Q: What chemical problem does this site pose for an antibody?

A: The target is a human chimera of Na(+)/H(+) exchange regulatory cofactor NHE-RF2 and lysophosphatidic acid receptor 2. The site mixes arginines, glutamates and histidines with glycine-containing loops and a few hydrophobic side chains. A binder has to meet both signs of charge and replace the hydrogen bonds that polar groups lose when water is displaced. All structures and binding effects here come from computation, not measurement.

Q: The target sequence is: MPRLCRLVRGEQGYGFHLHGEKGRRGQFIRRVEPGSPAEAAALRAGDRLVEVNGVNVEGETHHQVVQRIKAVEGQTRLLVVDQMDSTL
The starting antibody Fv is: VH: QVQLQQSGSELVRPGASVKLSCKASGYTFTGFNIHWVKQRPGQGLEWIGTIITSTGRTYYDEKFKNKATLTVDTSSSTAFMQLSSLTSEDSAVYFCTRVGLGGPDRPPEEYWGQGTLVTVSA VL: QAVVTQESALTTSPGETVTLTCRSSTGAITTYNFVNWVQEKPDHFFTGLIGDTSKRIPGVPARFSGSLIGHKAALTITGAQTEDESVYFCALENGPYWVFGGGTKLTVL

A model of the two together, with the target as the first chain:
């Protein structure tokens, strides 16, 4: 089920980390720091990133996704989906 | 310039309690979390716990959850660790540290206090 | 609960490449884990080297790098220098908790 997460950057950043998975395009939430904007917005490790700031990023590289996150100063909107029961 | 200034050494008796402080400067205190670490002489490091400075929420290693209590005073930008029911096994140097893991928009950071020596002696 | 294991001691020479490892008793260290590397210099002076498994902390010399090798985290010093003689700890995040390794004493002769 998709979730739209709205983040405002704090002094330590947004508090999430991205990584790709072997053999797959697109980016996943690797970690959410406790006490961060990402945690407050209910991002979770393992979430698959679908959109950044209204633009579909499922076919983009890590670098491209990072540039989209940085394109809007101080805030970002992430559309994510939970991984299914196989997200272990 | 980020600094974590820890309180001075402590000489205490078994069974007593001690409260150690870690005063932060050079950054917004509630913007980063504080971890506490123990190092006994000739031993490695043990993570004691973490406090979320913005909320006061805490996480402890199981070994320390009945030994250490972490608190903050945001008005003075100071983190505290109270150690209770002291024994000789609590004699160690205790550190506070601020670790930022980074992210897509910034690099990681790591700052350590200078350590506080606690000596438990009859 | 996890036990994080490091080599207790390693010896290298100036100019050599040396790799320190960090292993978890509870399973493979993966891209979902976070490993920090910290250096203990004399008089209990701790300096962070690597965060987020592979990202060099600003100001740390380029000869230090972090990676995953198989199921372990690794700190590699490419072109070791005499001042690199120190104790090196890894710290592994396991959920909201941290576990330190036992530390590796690196001797540079």
């Amino acid at each position: 089920m998709p979730r739209l997460c709205r983040l405002v950057r704090g002094e330590q950043g947004y508090g999430f980390h991205l990584h790709g998975e072997k053999g797959r395009r697109g980016q996943f939430i690797r970690r959410v720091e406790p006490g961060s904007p990402a945690e407050a917005a209910a991002l979770r490790a393992g979430d698959r990133l679908v959109e950044v700031n209204g633009v579909n990023v499922e076919g983009e590289t890590h670098h491209q996704v990072v540039q989209r996150i940085k394109a809007v100063e101080g805030q970002t909107r992430l559309l994510v989906v939970d991984q299914m029961d196989s997200t272990l | 310039q980020v600094q974590l200034q820890q309180s001075g050494s402590e000489l205490v008796r078994p069974g007593a309690s001690v409260k150690l402080s870690c005063k932060a400067s050079g950054y917004t205190f509630t913007g980063f979390n504080i971890h506490w670490v123990k190092q006994r002489p000739g031993q490695g490091l043990e993570w004691i716990g973490t406090i979320i400075t913005s909320t006061g929420r805490t996480y402890y290693d199981e070994k320390f959850k009945n030994k250490a209590t972490l608190t903050v005073d945001t008005s003075s930008s100071t983190a505290f660790m109270q150690l209770s029911s002291l024994t000789s096994e609590d004699s160690a140097v205790y550190f506070c540290t601020r670790v930022g893991l980074g992210g897509p928009d910034r690099p990681p950071e790591e700052y350590w206090g200078q350590g506080t020596l606690v000596t438990v002696s009859a | 609960q996890a036990v994080v294991t490091q080599e207790s001691a390693l010896t290298t020479s100036p100019g050599e490449t040396v790799t320190l490892t960090c292993r978890s008793s509870t399973g493979a260290i993966t891209t979902y884990n976070f490993v920090n590397w910290v250096q203990e210099k004399p008089d209990h002076f701790f300096t962070g080297l690597i965060g987020d498994t592979s990202k060099r902390i600003p100001g740390v010399p380029a000869r230090f790098s972090g990676s995953l090798i198989g199921h372990k985290a690794a700190l590699t010093i490419t072109g070791a220098q005499t001042e690199d003689e120190s104790v090196y700890f890894c710290a592994l995040e396991n959920g909201p908790y941290w576990v330190f390794g036992g530390g590796t004493k690196l001797t540079v002769l």
How are their residues named?

A: H: marks the antibody's heavy chain and L: its light chain. Residues without a prefix, such as H19, belong to the target. Numbering is sequential along each chain, not by an antibody scheme.

Q: In CDR-L1, L:Y32 lies against H19 and hydrogen-bonds to H19 and E21. What is the expected binding outcome of L:Y32P?

A: Probably diminished binding, so the starting design stays. The variant has no reliable pose from which to read contacts. Proline lacks the aromatic ring and hydroxyl and also constrains the backbone, any of which could explain the loss.

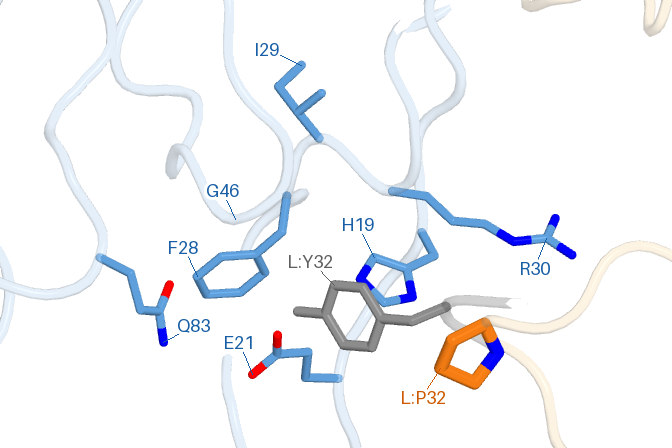
The L:Y32P site near H19, E21 and R30, with the old side chain gray, the new one orange and target residues blue. The close-ups each come from a single predicted structure, whose polar contacts are dashed; the description keeps to bonds found in a majority of the models.

Q: H:G31, in CDR-H1, only grazes Q12. Following H:G31Y, how does the binder compare with the starting design?

A: It is predicted to bind far worse, and the mutation is dropped. Its placement on the target is uncertain. Perhaps a large ring cannot fit beside the loop carrying Q12.

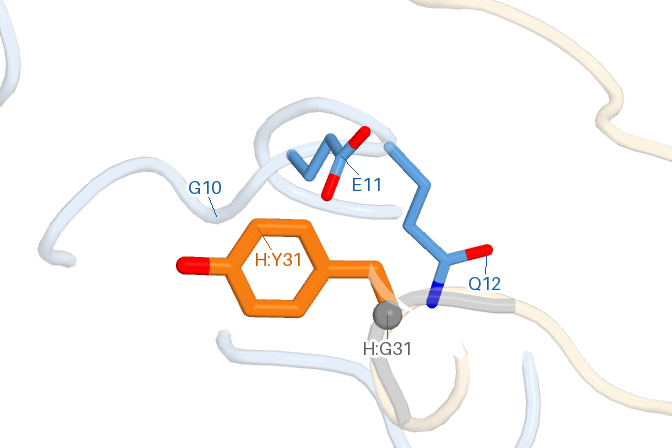
H:G31Y laid onto the earlier design's pose, beside G10, E11 and Q12.

Q: L:F34, in CDR-L1, packs against H17, R30 and R31. What happens to binding if we go with L:F34Y?

A: It is roughly unchanged in the prediction, so phenylalanine stays. Tyrosine keeps the contacts with H17 and R31, though not R30. The ring seems to do the useful work, while the hydroxyl gains no hydrogen bond to the target.

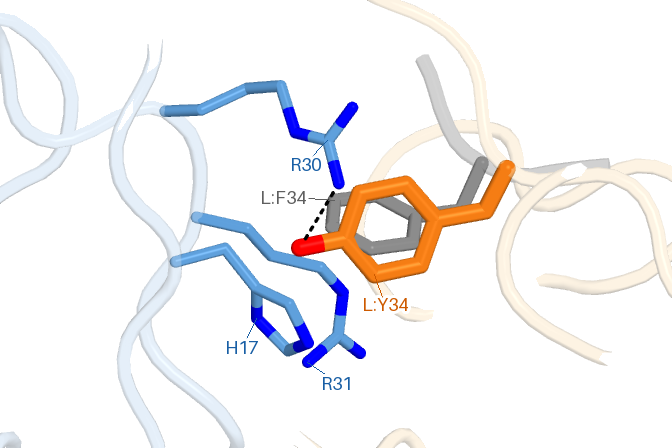
L:F34Y with H17, R30 and R31.

Q: H:I52, in CDR-H2, rests on P34. What is the expected outcome of H:I52V?

A: Probably improved binding, and this becomes the best design so far. Valine still rests on P34, and the H:G31 backbone gains a hydrogen bond to Q12. Trimming a methyl group while keeping the branch at the beta carbon may let the heavy chain settle more comfortably.

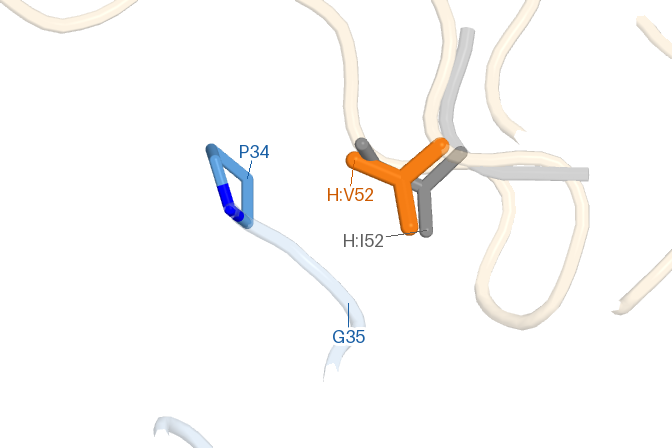
H:I52V beside P34 and G35.

Q: L:P96, in CDR-L3, makes only glancing contact with R31. Following L:P96Y, how does the binder compare with the best design so far?

A: It is predicted to bind better, and the mutation is kept. Tyrosine packs against R31 and P34 and hydrogen-bonds to the V32 backbone. An aromatic ring suits the flat surfaces of arginine and proline, and these gains apparently outweigh the loss of H:L101 packing on E33.

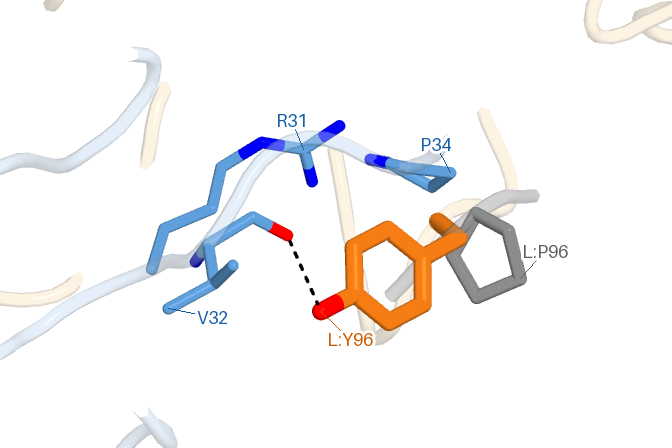
L:P96Y with R31, V32 and P34.

Q: H:G100, in CDR-H3, has no stable target contact, while L:T31, in CDR-L1, hydrogen-bonds to R30 through its backbone. What happens if we go with H:G100N+L:T31D?

A: Predicted binding improves greatly, and both mutations carry forward. H:N100 hydrogen-bonds to the Q12 backbone, and L:D31 keeps the bond to R30. H:R106 also no longer sits close to the like-charged R9. The new hydrogen bond is a plausible cause, but this design alone cannot divide the credit.

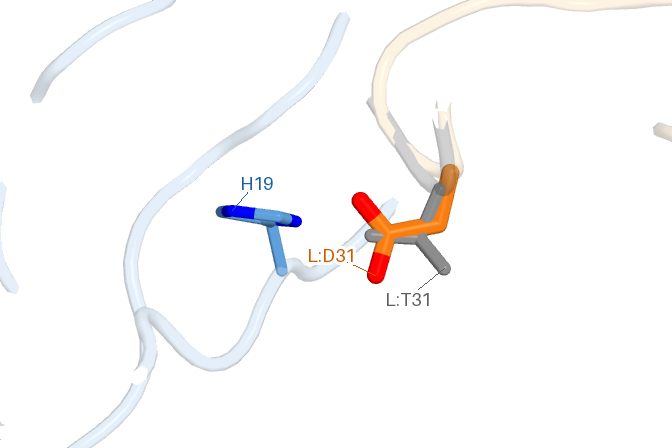
The L:T31D mutation of the pair, beside H19.

Q: H:P104, in CDR-H3, nestles against F16, V66 and I69. What is the expected outcome of H:P104K?

A: Probably greatly diminished binding, so proline stays. No dependable pose emerges. Lysine would bring a charge into a hydrophobic patch and give up the proline's stiffening of the loop, and both are likely to be costly.

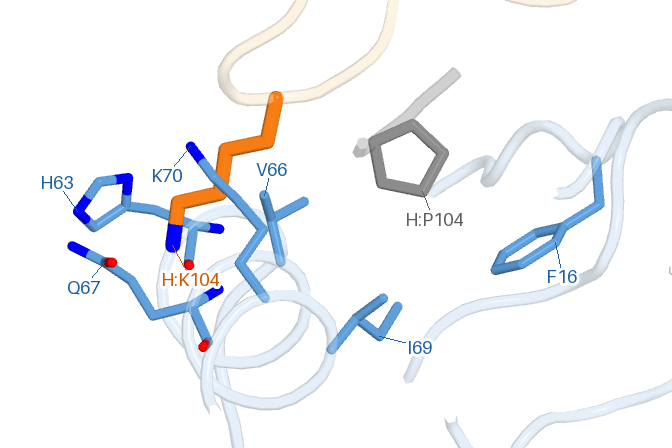
H:P104K laid onto the earlier design's pose, near F16, V66, I69 and K70.

Q: L:D31 holds R30 through its backbone. Following the reversion L:D31T, how does the binder compare with the best design so far?

A: It is predicted to bind comparably, and aspartate stays. Threonine keeps the backbone bond and adds packing and a hydrogen bond with H19, to no clear benefit. Since the earlier gain survives without the aspartate, it probably comes mainly from H:G100N.

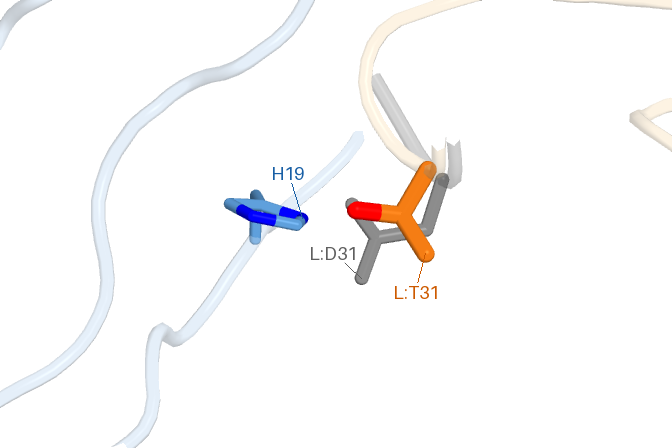
L:D31T beside H19.

Q: H:V52 packs on P34, and L:D31 has its backbone bond to R30. What happens if we go with H:V52L+L:D31K?

A: Computed binding gets much weaker, and neither mutation is kept. Leucine still touches P34, while lysine keeps the R30 bond and forms a salt bridge with E21. The light chain also gains hydrogen bonds from L:Y32 to E21, L:N33 to R30 and L:Y96 to E39.

The heavy chain, however, loses the H:N33 bond to E33, the H:R57 salt bridge with E39 and the H:Y59 packing on P34. That suggests a shift in how the antibody sits, which this pair cannot pin on either mutation.

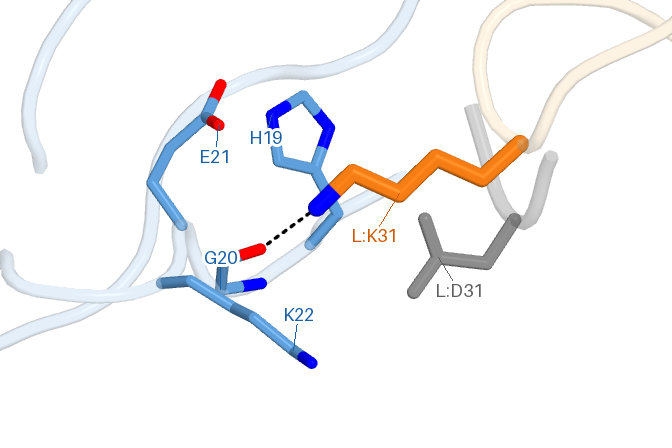
The L:D31K mutation of the pair, near H19, G20, E21 and K22.

Q: H:T28, in CDR-H1, hydrogen-bonds to E11 through both backbone and side chain, and L:F34 lies against H17, R30 and R31. What is the expected outcome of H:T28F+L:F34S?

A: Probably greatly diminished binding, so both are discarded. The pose is too uncertain to interpret. One mutation removes a hydroxyl that pairs with glutamate and the other removes a packing ring, so either or both could be responsible.

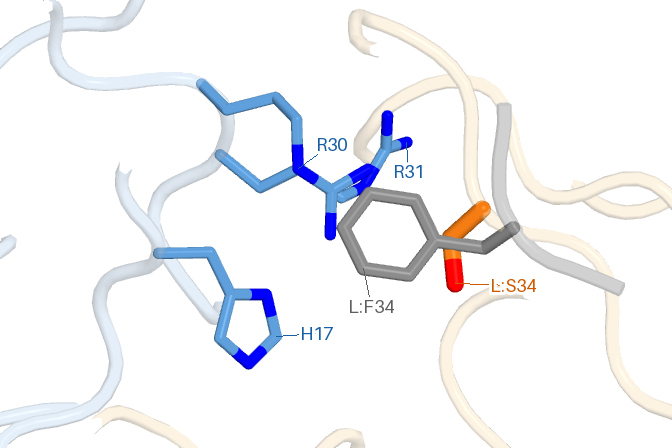
The L:F34S mutation of the pair, with H17, R30 and R31.

Q: H:D105, in CDR-H3, packs against R9, G13 and Y14 and hydrogen-bonds to the Y14 backbone. Following H:D105G, how does the binder compare with the best design so far?

A: It is predicted to bind far worse, and aspartate stays. Glycine loses those contacts and merely brushes V66 and K70. A hydrogen bond gained between L:Y32 and E21 does not compensate. The aspartate probably anchors CDR-H3 to this target loop, and glycine may also make CDR-H3 more flexible.

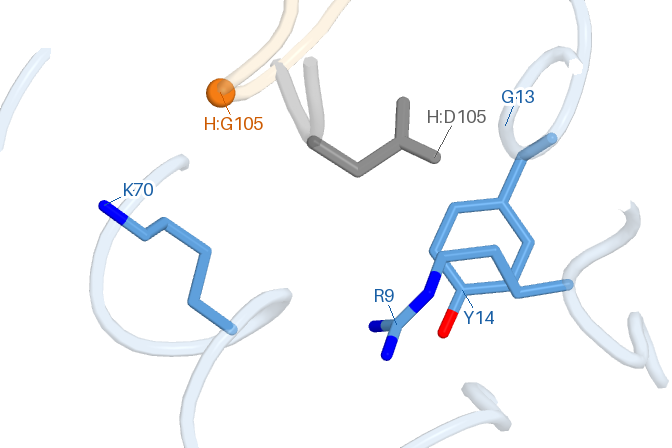
H:D105G with R9, G13, Y14 and K70.

Q: H:S54, in CDR-H2, scarcely reaches G35. What happens if we go with H:S54L?

A: Predicted binding hardly moves, so serine stays. Leucine does pack on G35, but a contact with so small a residue may bury too little surface to matter.

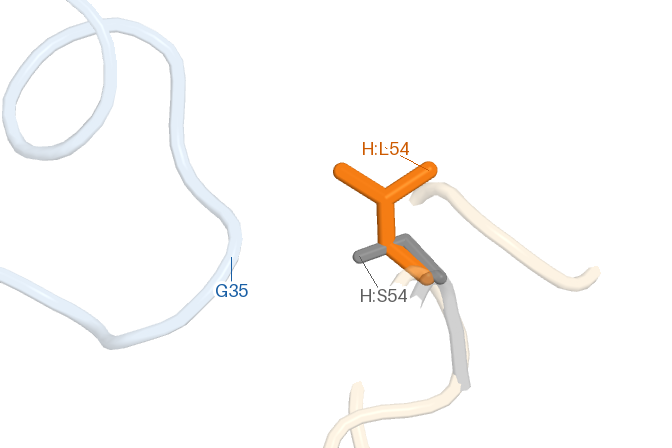
H:S54L beside G35.

Q: H:V52 sits against P34. What is the expected outcome of H:V52W?

A: Probably diminished binding, so valine stays. Tryptophan packs on P34 too, and L:Y32 gains a bond to E21. But H:N33 loses its hydrogen bonds to E33 and the P34 backbone, and H:Y59 comes off P34. The large ring seems to hold its neighbors away from the target.

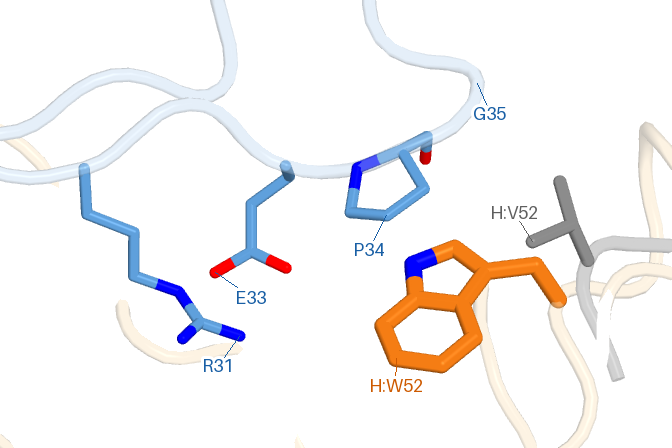
H:V52W with R31, E33, P34 and G35.

Q: Starting again from that valine on P34, how does H:V52L alone compare with the best design so far?

A: It is predicted to bind far worse and is dropped. Leucine keeps the P34 contact and H:L101 regains packing on E33, but the H:N33 bond to E33 and the H:Y59 contact with P34 disappear again. Leucine alone could therefore account for the loss with H:V52L+L:D31K.

Size is not the whole explanation, since leucine matches isoleucine in size and is smaller than tryptophan. The position seems to prefer a compact, beta-branched shape.

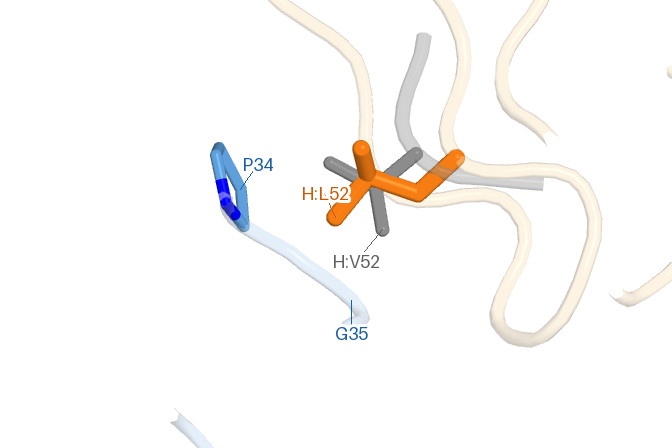
H:V52L beside P34 and G35.

Q: H:N100 hydrogen-bonds to the Q12 backbone. What happens if we go with H:N100I?

A: Modelled binding gets much weaker, so asparagine stays. Isoleucine is similar in size but has no amide and only skims Q12. With glycine also appearing inferior here, the hydrogen bond is the likely source of asparagine's advantage.

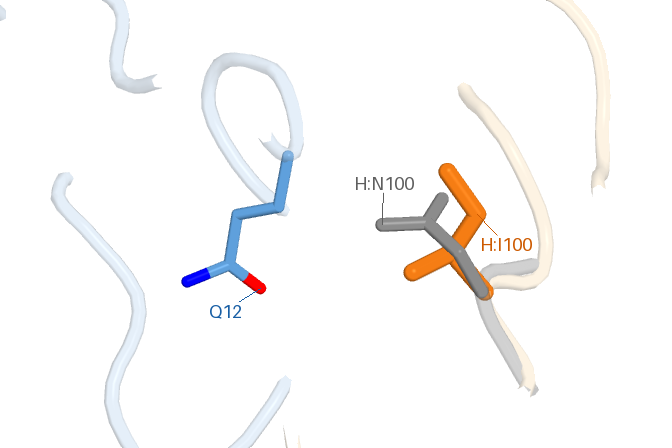
H:N100I beside Q12.

Q: H:G31 lightly touches Q12, and L:D31 bonds to R30 through its backbone. What is the expected outcome of H:G31S+L:D31Y?

A: Probably unchanged binding, and neither mutation is adopted. Serine just grazes E11 and Q12, and tyrosine preserves the bond to R30. Unless the effects cancel, H:31 seems to accept a small side chain, while L:31 tolerates variety because its recurring contact uses the backbone.

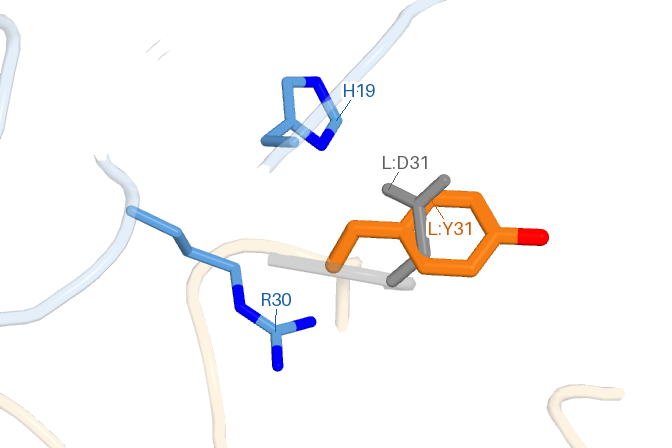
The L:D31Y mutation of the pair, with H19 and R30.

Q: Which design is best overall?

A: The one carrying H:I52V+H:G100N+L:T31D+L:P96Y. It is predicted to bind far better than the starting design, with a confidently modelled interface.
Its sequence is: VH: QVQLQQSGSELVRPGASVKLSCKASGYTFTGFNIHWVKQRPGQGLEWIGTIVTSTGRTYYDEKFKNKATLTVDTSSSTAFMQLSSLTSEDSAVYFCTRVNLGGPDRPPEEYWGQGTLVTVSA VL: QAVVTQESALTTSPGETVTLTCRSSTGAITDYNFVNWVQEKPDHFFTGLIGDTSKRIPGVPARFSGSLIGHKAALTITGAQTEDESVYFCALENGYYWVFGGGTKLTVL

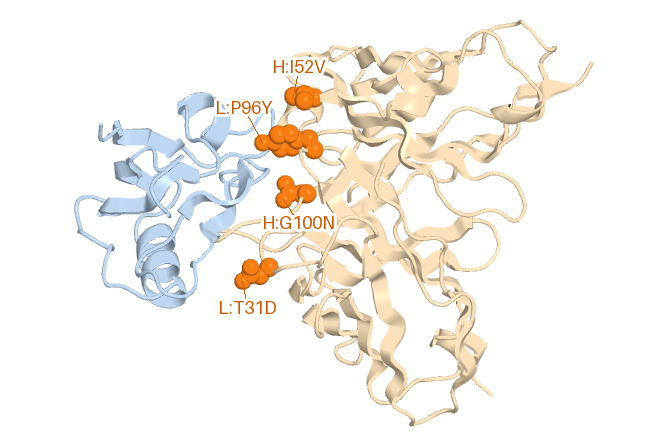
The whole final complex, with the target pale blue, the binder pale orange and side chains that differ from the start as orange spheres.

Q: What does this target want from a binder?

A: The predictions favor short polar side chains that reach the target's loop backbone, with H:N100 at Q12 and H:D105 at Y14, and a nonpolar H:P104 against F16, V66 and I69. They favor aromatic rings along the strands, with L:Y32 at H19, phenylalanine or tyrosine at L:34 over H17 and R31, and L:Y96 against R31 and P34. Beside P34 they prefer the compact H:V52, which leaves H:N33 and H:Y59 in contact.

The modelled interface also pairs H:T28 with E11, H:R57 with E39, L:D52 with R30 and L:E93 with R31, though none is tested by itself. L:31 and H:54 appear tolerant.

The predictions argue against a bulky ring at H:31, leucine or tryptophan at H:52, isoleucine at H:100, lysine at H:104, glycine at H:105 and proline at L:32. Added contacts do not guarantee better predicted binding, especially when they come at the expense of their neighbors' contacts.